User: A phenylalanine just before the glycine-rich tail marks this site on ThiS, a sulfur carrier protein from Mucispirillum. The binder is a nanobody, numbered sequentially along its chain.

Target: MNVKINGENHTFNDNITLENIIKELNITINSIVAEVNGQVITKEKFSNTVIKDNDVIELIKFVGGG

Starting nanobody: QVQLVESGGGLVQAGGSLRLSCAASGSTSSISLMGWYRQAPGKQRDFLAVISRVGSPVYADSVKGRFTISRDNAKNTAYLQMNSLKVEDTAVYYCAAGLAGLLDGTYWGQGTQVTVSS

Predicted structure:
Amino acid sequence: MNVKINGENHTFNDNITLENIIKELNITINSIVAEVNGQVITKEKFSNTVIKDNDVIELIKFVGGG
Amino acid sequence: QVQLVESGGGLVQAGGSLRLSCAASGSTSSISLMGWYRQAPGKQRDFLAVISRVGSPVYADSVKGRFTISRDNAKNTAYLQMNSLKVEDTAVYYCAAGLAGLLDGTYWGQGTQVTVSS
């Protein structure tokens, strides 16, 4: 499936979680807040957020977000 | 570069209300998240609330129902409405901004003191 992350296109397996995407990108989870299609997702919800085809994700350094 | 300036802090009686403002200037088009934190003496800086550009908010459990974050994108300003204030809400309150992407860290304001007296 195709996903846009921070303005760049990426391809992942179906049913991947936001947590696993962040790990595959080698991003440290501390101090990260995500927006998925404009909705704020904090780190405690990363493992329960399943990413869908054509989702738009913004990963943001934001200390203590969540 | 983004600069944040907080205002609206002060002394208030327990049970009272205050509204904090955070005006952003500089490269404000890059701001994706705006949020509020606080730090009491001898404690770590605590997350309170964050809001996205589209108005999606998240609150810490400790302030849900009493505090409301909002933002005016035309003014590049975030607000924190604080109701039913308690003595334990006494702290320095900091505005924070997160820019789109991962290249920059979190931007912070100077802080504004809120003191809640019994």

How do they meet?

Expert: The structures and binding effects are all computed predictions, with nothing measured. That phenylalanine, target F62, lies against binder L33, Y37, V50, A96 and T106. CDR2 runs along target G38 to V40, while L102 in CDR3 reaches target I27 and L59 to K61. Each mutant is compared with the baseline, the best design up to that point.

User: Binder L33 in CDR1 touches target V33, E35, I60 and F62. Is L33->Y likely to hurt the interaction?

Expert: Yes, it likely hurts it badly. The mutant has no reliable docked position, so I can only infer that tyrosine is too bulky for this enclosed spot. L33 stays.

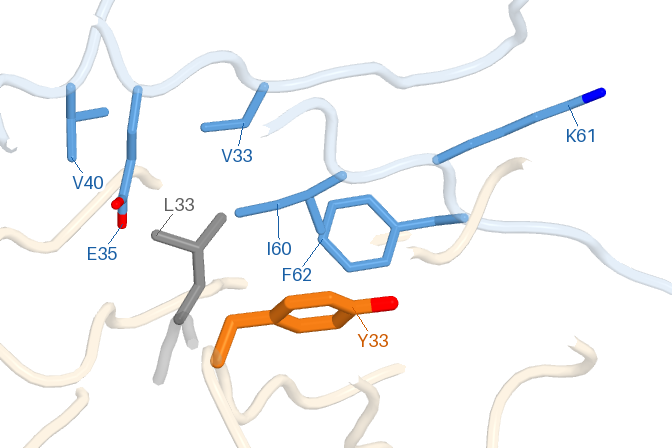
L33->Y near target V33, E35, I60 and F62, with the old side chain gray, the new one orange and target residues blue. In every panel, a dashed line is a polar contact in that particular model; a bond that most other predictions lack is treated as absent in the text.

User: Binder L103 in CDR3 only grazes target K61. Would you expect L103->E to destabilise the complex?

Expert: No, the complex is likely stabilised, and this becomes the baseline. E103 makes no lasting target contact, but neighbouring L102 gains target I29 and I32 while losing its backbone hydrogen bond to K61. A polar residue here may let the loop settle differently.

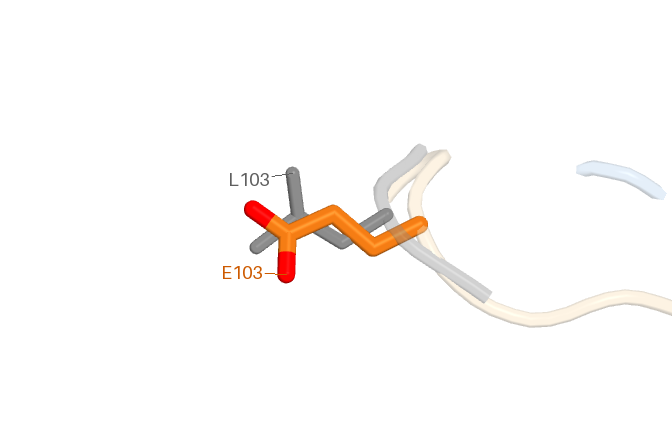
L103->E, with no target residue near enough to show.

User: Binder V58 in CDR2 rests on target V40, and G98 in CDR3 brushes target I60 and F62. Is binding better after V58->Q + G98->A, or not?

Expert: Not better. It's predicted to be worse, so both are dropped. Q58 touches target V40 and T42 and hydrogen-bonds to K45 and the V40 backbone. A98 presses on target F62, and binder S32 loses target I60. The added methyl may crowd the interface, but this pair can't separate the swaps.

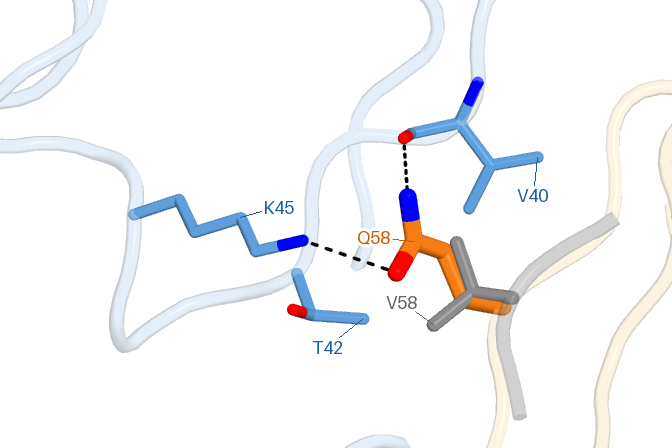
V58->Q beside target V40, T42 and K45.

User: Binder G35 in CDR1 skims target F62. Binder T106 in CDR3 lies against F62 and hydrogen-bonds to the target's V63 backbone. True or false: G35->Q + T106->V strengthens binding.

Expert: False; predicted binding gets much weaker, and neither is kept. V106 touches target K61 and V63 but lacks the hydroxyl for that bond. Binder Q35 and F47 now meet target F62, while L33, Y37 and A96 lose it. Glutamine may intrude on the ring's space, though either swap could be responsible.

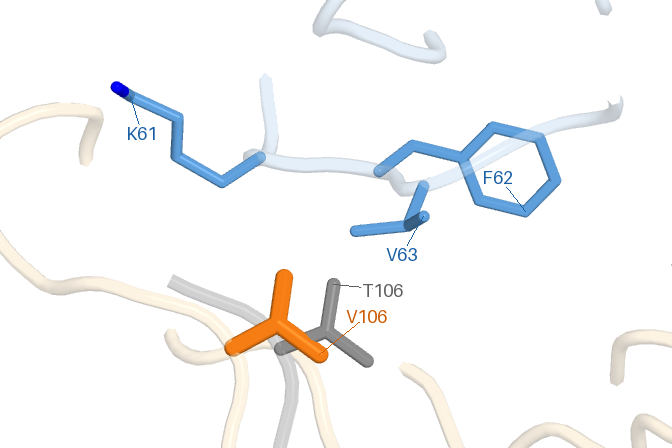
T106->V beside target K61, F62 and V63.

User: Assume T106->F is introduced, replacing that same threonine against target F62 and V63. Is binding predicted to drop?

Expert: Yes, predicted to drop, so the baseline holds. F106 touches both residues but cannot make the hydrogen bond. Binder A96 also loses target F62, and L102 loses target K61. In this setting the ring apparently doesn't repay those losses.

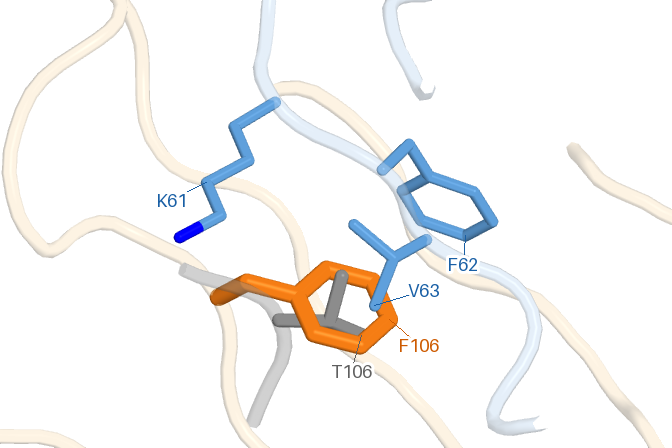
T106->F beside target K61, F62 and V63.

User: Binder V54 in CDR2 sits against target G38. Hypothetically, would V54->I make binding worse or better?

Expert: Neither, by prediction, and V54 stays. Isoleucine touches the same glycine, so its extra carbon seems to find nothing new to cover.

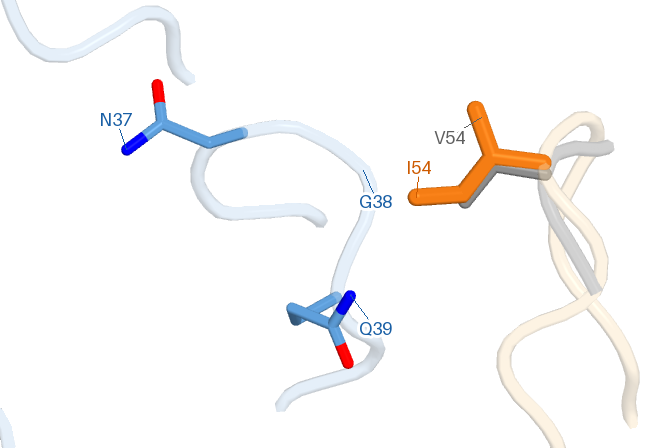
V54->I beside target N37, G38 and Q39.

User: Binder S52 in CDR2 touches target E35 and hydrogen-bonds to the G38 backbone, while binder G98 brushes target I60 and F62. Is S52->V + G98->L likely to hurt the interaction?

Expert: Yes, it likely hurts it severely, and both are discarded. No dependable pose emerges. Valine removes a hydrogen-bonding group and leucine adds bulk where there was no side chain, so either could explain it.

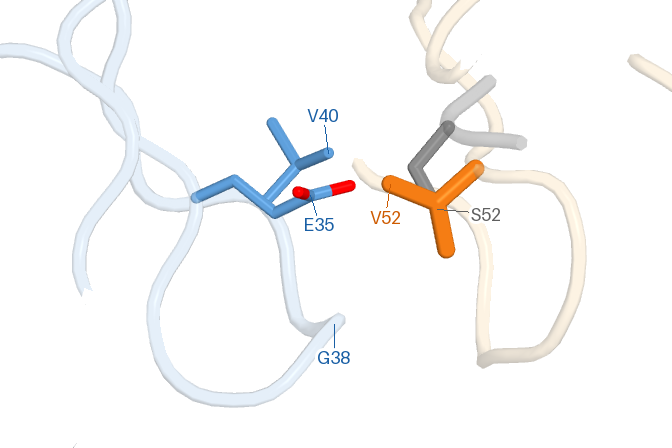
S52->V near target E35, G38 and V40.

User: Binder L102 contacts target I27, I29, I32, L59, I60 and K61. Would you expect L102->Q to destabilise the complex?

Expert: Yes, the complex is likely destabilised, so leucine remains. Q102 holds no stable contact, and binder S32 loses target I60. A polar amide is probably a poor match for this largely hydrophobic patch.

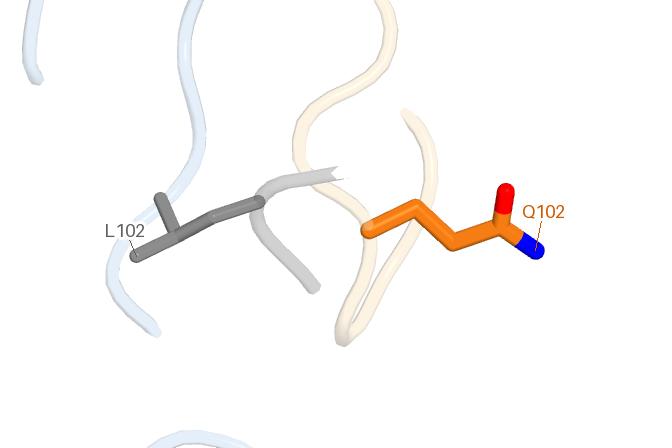
L102->Q with the old binder laid onto the new pose, and no target residue near enough to show.

User: Back to binder G98, in slight contact with target I60 and F62. Is binding better after G98->R, or not?

Expert: It's predicted to be far worse, and glycine stays. The complex has no trustworthy arrangement. As a lone swap, this suggests that the position lacks room for a long side chain, or that the loop needs glycine's backbone freedom.

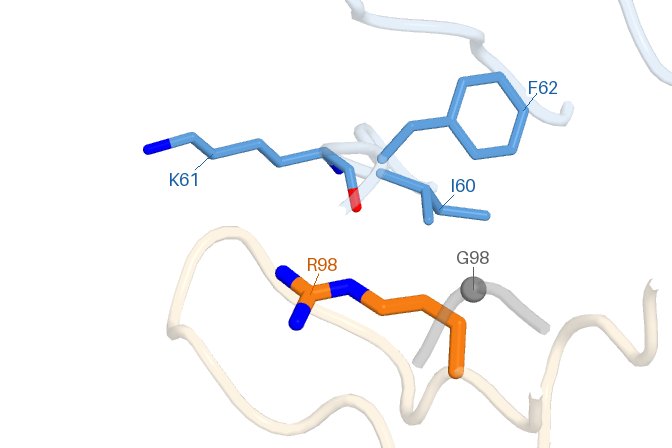
G98->R near target I60, K61 and F62.

User: Binder A97 in CDR3 hardly reaches target F62. True or false: A97->V strengthens binding.

Expert: False; predicted binding is essentially unchanged, so A97 stays. Valine also just skims F62, suggesting that it adds little to the interface. Binder S32 loses its hydrogen bond to target E35 at no evident cost.

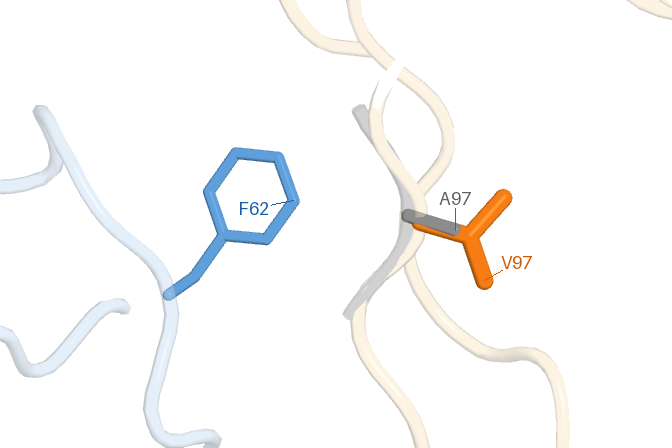
A97->V beside target F62.

User: Binder S52 meets target E35 and the G38 backbone, and T106 meets target F62 and the V63 backbone. Assume S52->N + T106->F is introduced. Is binding predicted to drop?

Expert: No, it's predicted to rise, and both enter the baseline. N52 keeps the bond to G38, adds one to target E35 and touches V40. F106 covers target K61 to V63, and binder F47 gains target G66. Binder S32 and L33 let go of E35, and V54 leaves G38. Since T106->F alone fares worse, the longer polar reach of asparagine plausibly drives the gain, although the swaps may depend on each other.

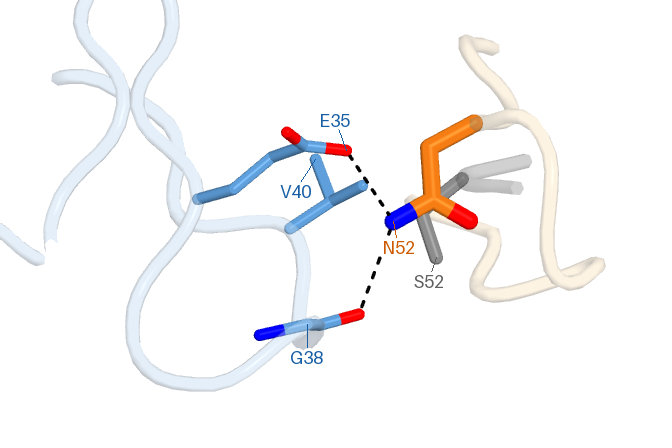
S52->N beside target E35, G38 and V40.

User: In CDR3, binder G98 grazes target I60, K61 and F62, and L99 grazes I60. Hypothetically, would G98->E + L99->A make binding worse or better?

Expert: Much worse, the prediction says, and neither is adopted. There is no credible pose to inspect. Losing glycine fits the earlier results at 98, but shortening L99 may contribute too.

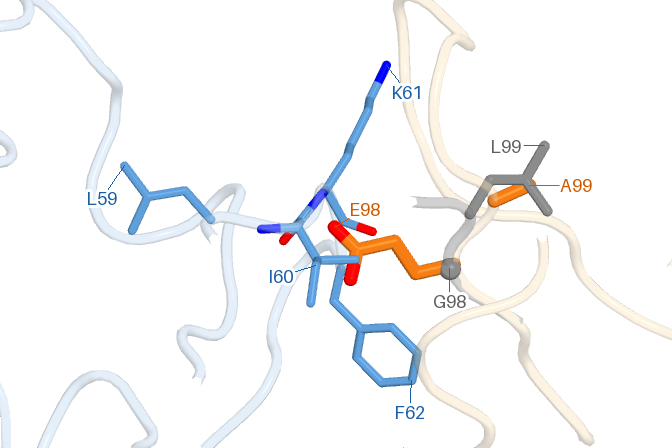
G98->E + L99->A laid onto the earlier design's pose, near target L59, I60, K61 and F62.

User: Binder V58 now touches target V40 and T42. Is V58->Q alone likely to hurt the interaction?

Expert: No, the interaction probably stays the same, and V58 is retained. Glutamine keeps both contacts and again hydrogen-bonds to target K45 and the V40 backbone, while binder A96 loses target F62. The new bonds may merely replace bonds to water. This points to G98->A as the trouble in the earlier pair, though the baseline has since changed.

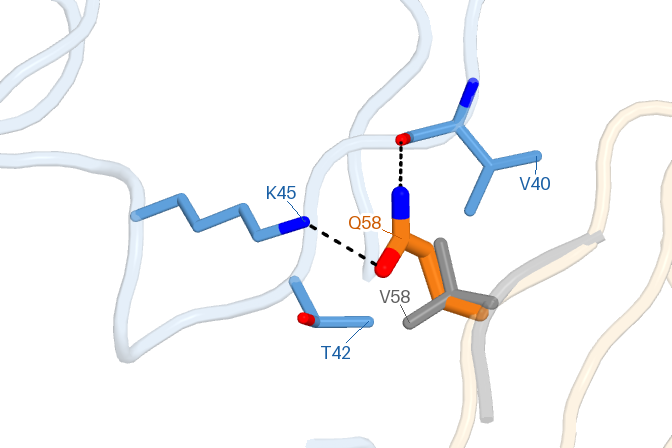
V58->Q beside target V40, T42 and K45.

User: Binder P57 in CDR2 has no persistent target contact. Would you expect P57->A to destabilise the complex?

Expert: No, the complex is likely stabilised, making this the baseline. A57 makes no lasting contact either, but adjacent S56 now lies against target Q39, while L102 loses target I60. Removing proline's rigid ring may help CDR2 settle; the contacts alone don't explain the gain.

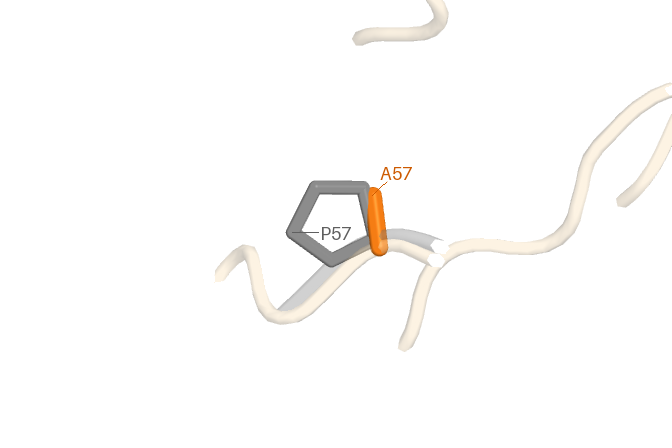
P57->A, with no target residue near enough to show.

User: Binder S56 touches target Q39 and V40, hydrogen-bonding to Q39 and the V40 backbone. Binder F106 covers target K61 to V63. Is binding better after S56->G + F106->P, or not?

Expert: Not better. It's expected to be far worse, so both are rejected. G56 loses the bonds and scarcely reaches V40, and P106 loses V63. Binder F47 loses target G66 and N52 loses its packing against E35, although Y37 and L102 gain contacts. The missing hydroxyl and a proline-constrained CDR3 are both plausible causes.

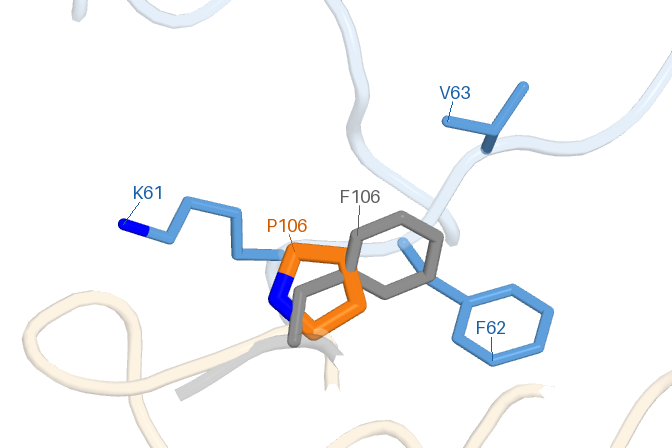
F106->P beside target K61, F62 and V63.

User: Binder V58 rests on target V40 and T42, and G98 lightly touches target I60 to F62. True or false: V58->I + G98->E strengthens binding.

Expert: False; predicted binding gets much weaker, and the baseline stands. The mutant finds no convincing pose. Isoleucine is a modest change at a position that tolerates glutamine, so G98->E is the likelier cause, though it isn't isolated.

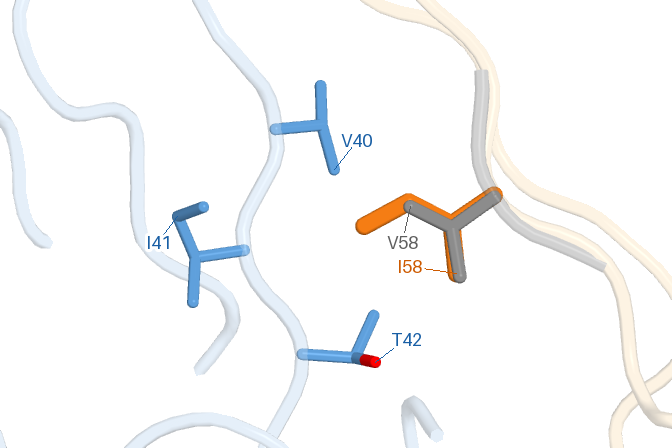
V58->I laid onto the earlier design's pose, near target V40, I41 and T42.

User: Which design comes out best overall?

Expert: The one carrying S52->N + P57->A + L103->E + T106->F. It has a confidently modelled interface and is predicted to bind far better than the start.

Final nanobody: QVQLVESGGGLVQAGGSLRLSCAASGSTSSISLMGWYRQAPGKQRDFLAVINRVGSAVYADSVKGRFTISRDNAKNTAYLQMNSLKVEDTAVYYCAAGLAGLEDGFYWGQGTQVTVSS

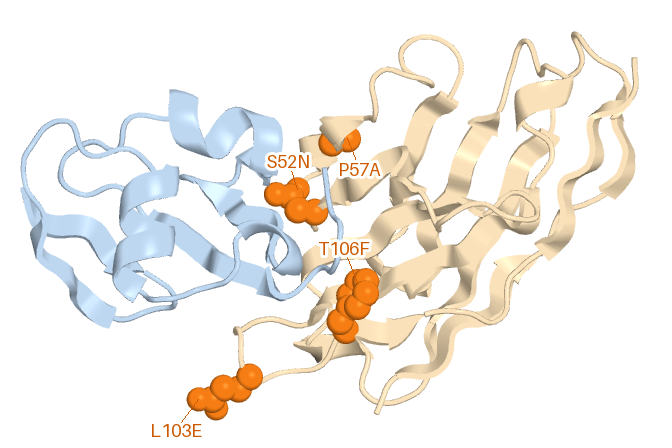
The whole final complex, with the target pale blue, the binder pale orange and the side chains that differ from the start as orange spheres.

User: What does this target want from a binder?

Expert: The predictions favor a close hydrophobic fit around target F62, supplied by binder L33, Y37, V50, A96 and F106, with F106 supported only alongside N52. Y37 also hydrogen-bonds to the target's V63 backbone, and F47 lies against the glycine tail. Binder 102 needs a nonpolar side chain such as leucine for target I27 and L59.

Along target E35 and G38 to V40, they favor compact hydrogen-bonding side chains, as in binder N52 and S56. Away from direct contact, alanine is preferred to proline at binder 57 and glutamate to leucine at 103. The swaps tried alone at binder 54, 58 and 97 change little.

Avoid tyrosine at binder 33, glutamine at 102 and the pairs G35->Q + T106->V and S56->G + F106->P. Keep glycine at binder 98, since every mutant that replaces it is predicted to bind worse.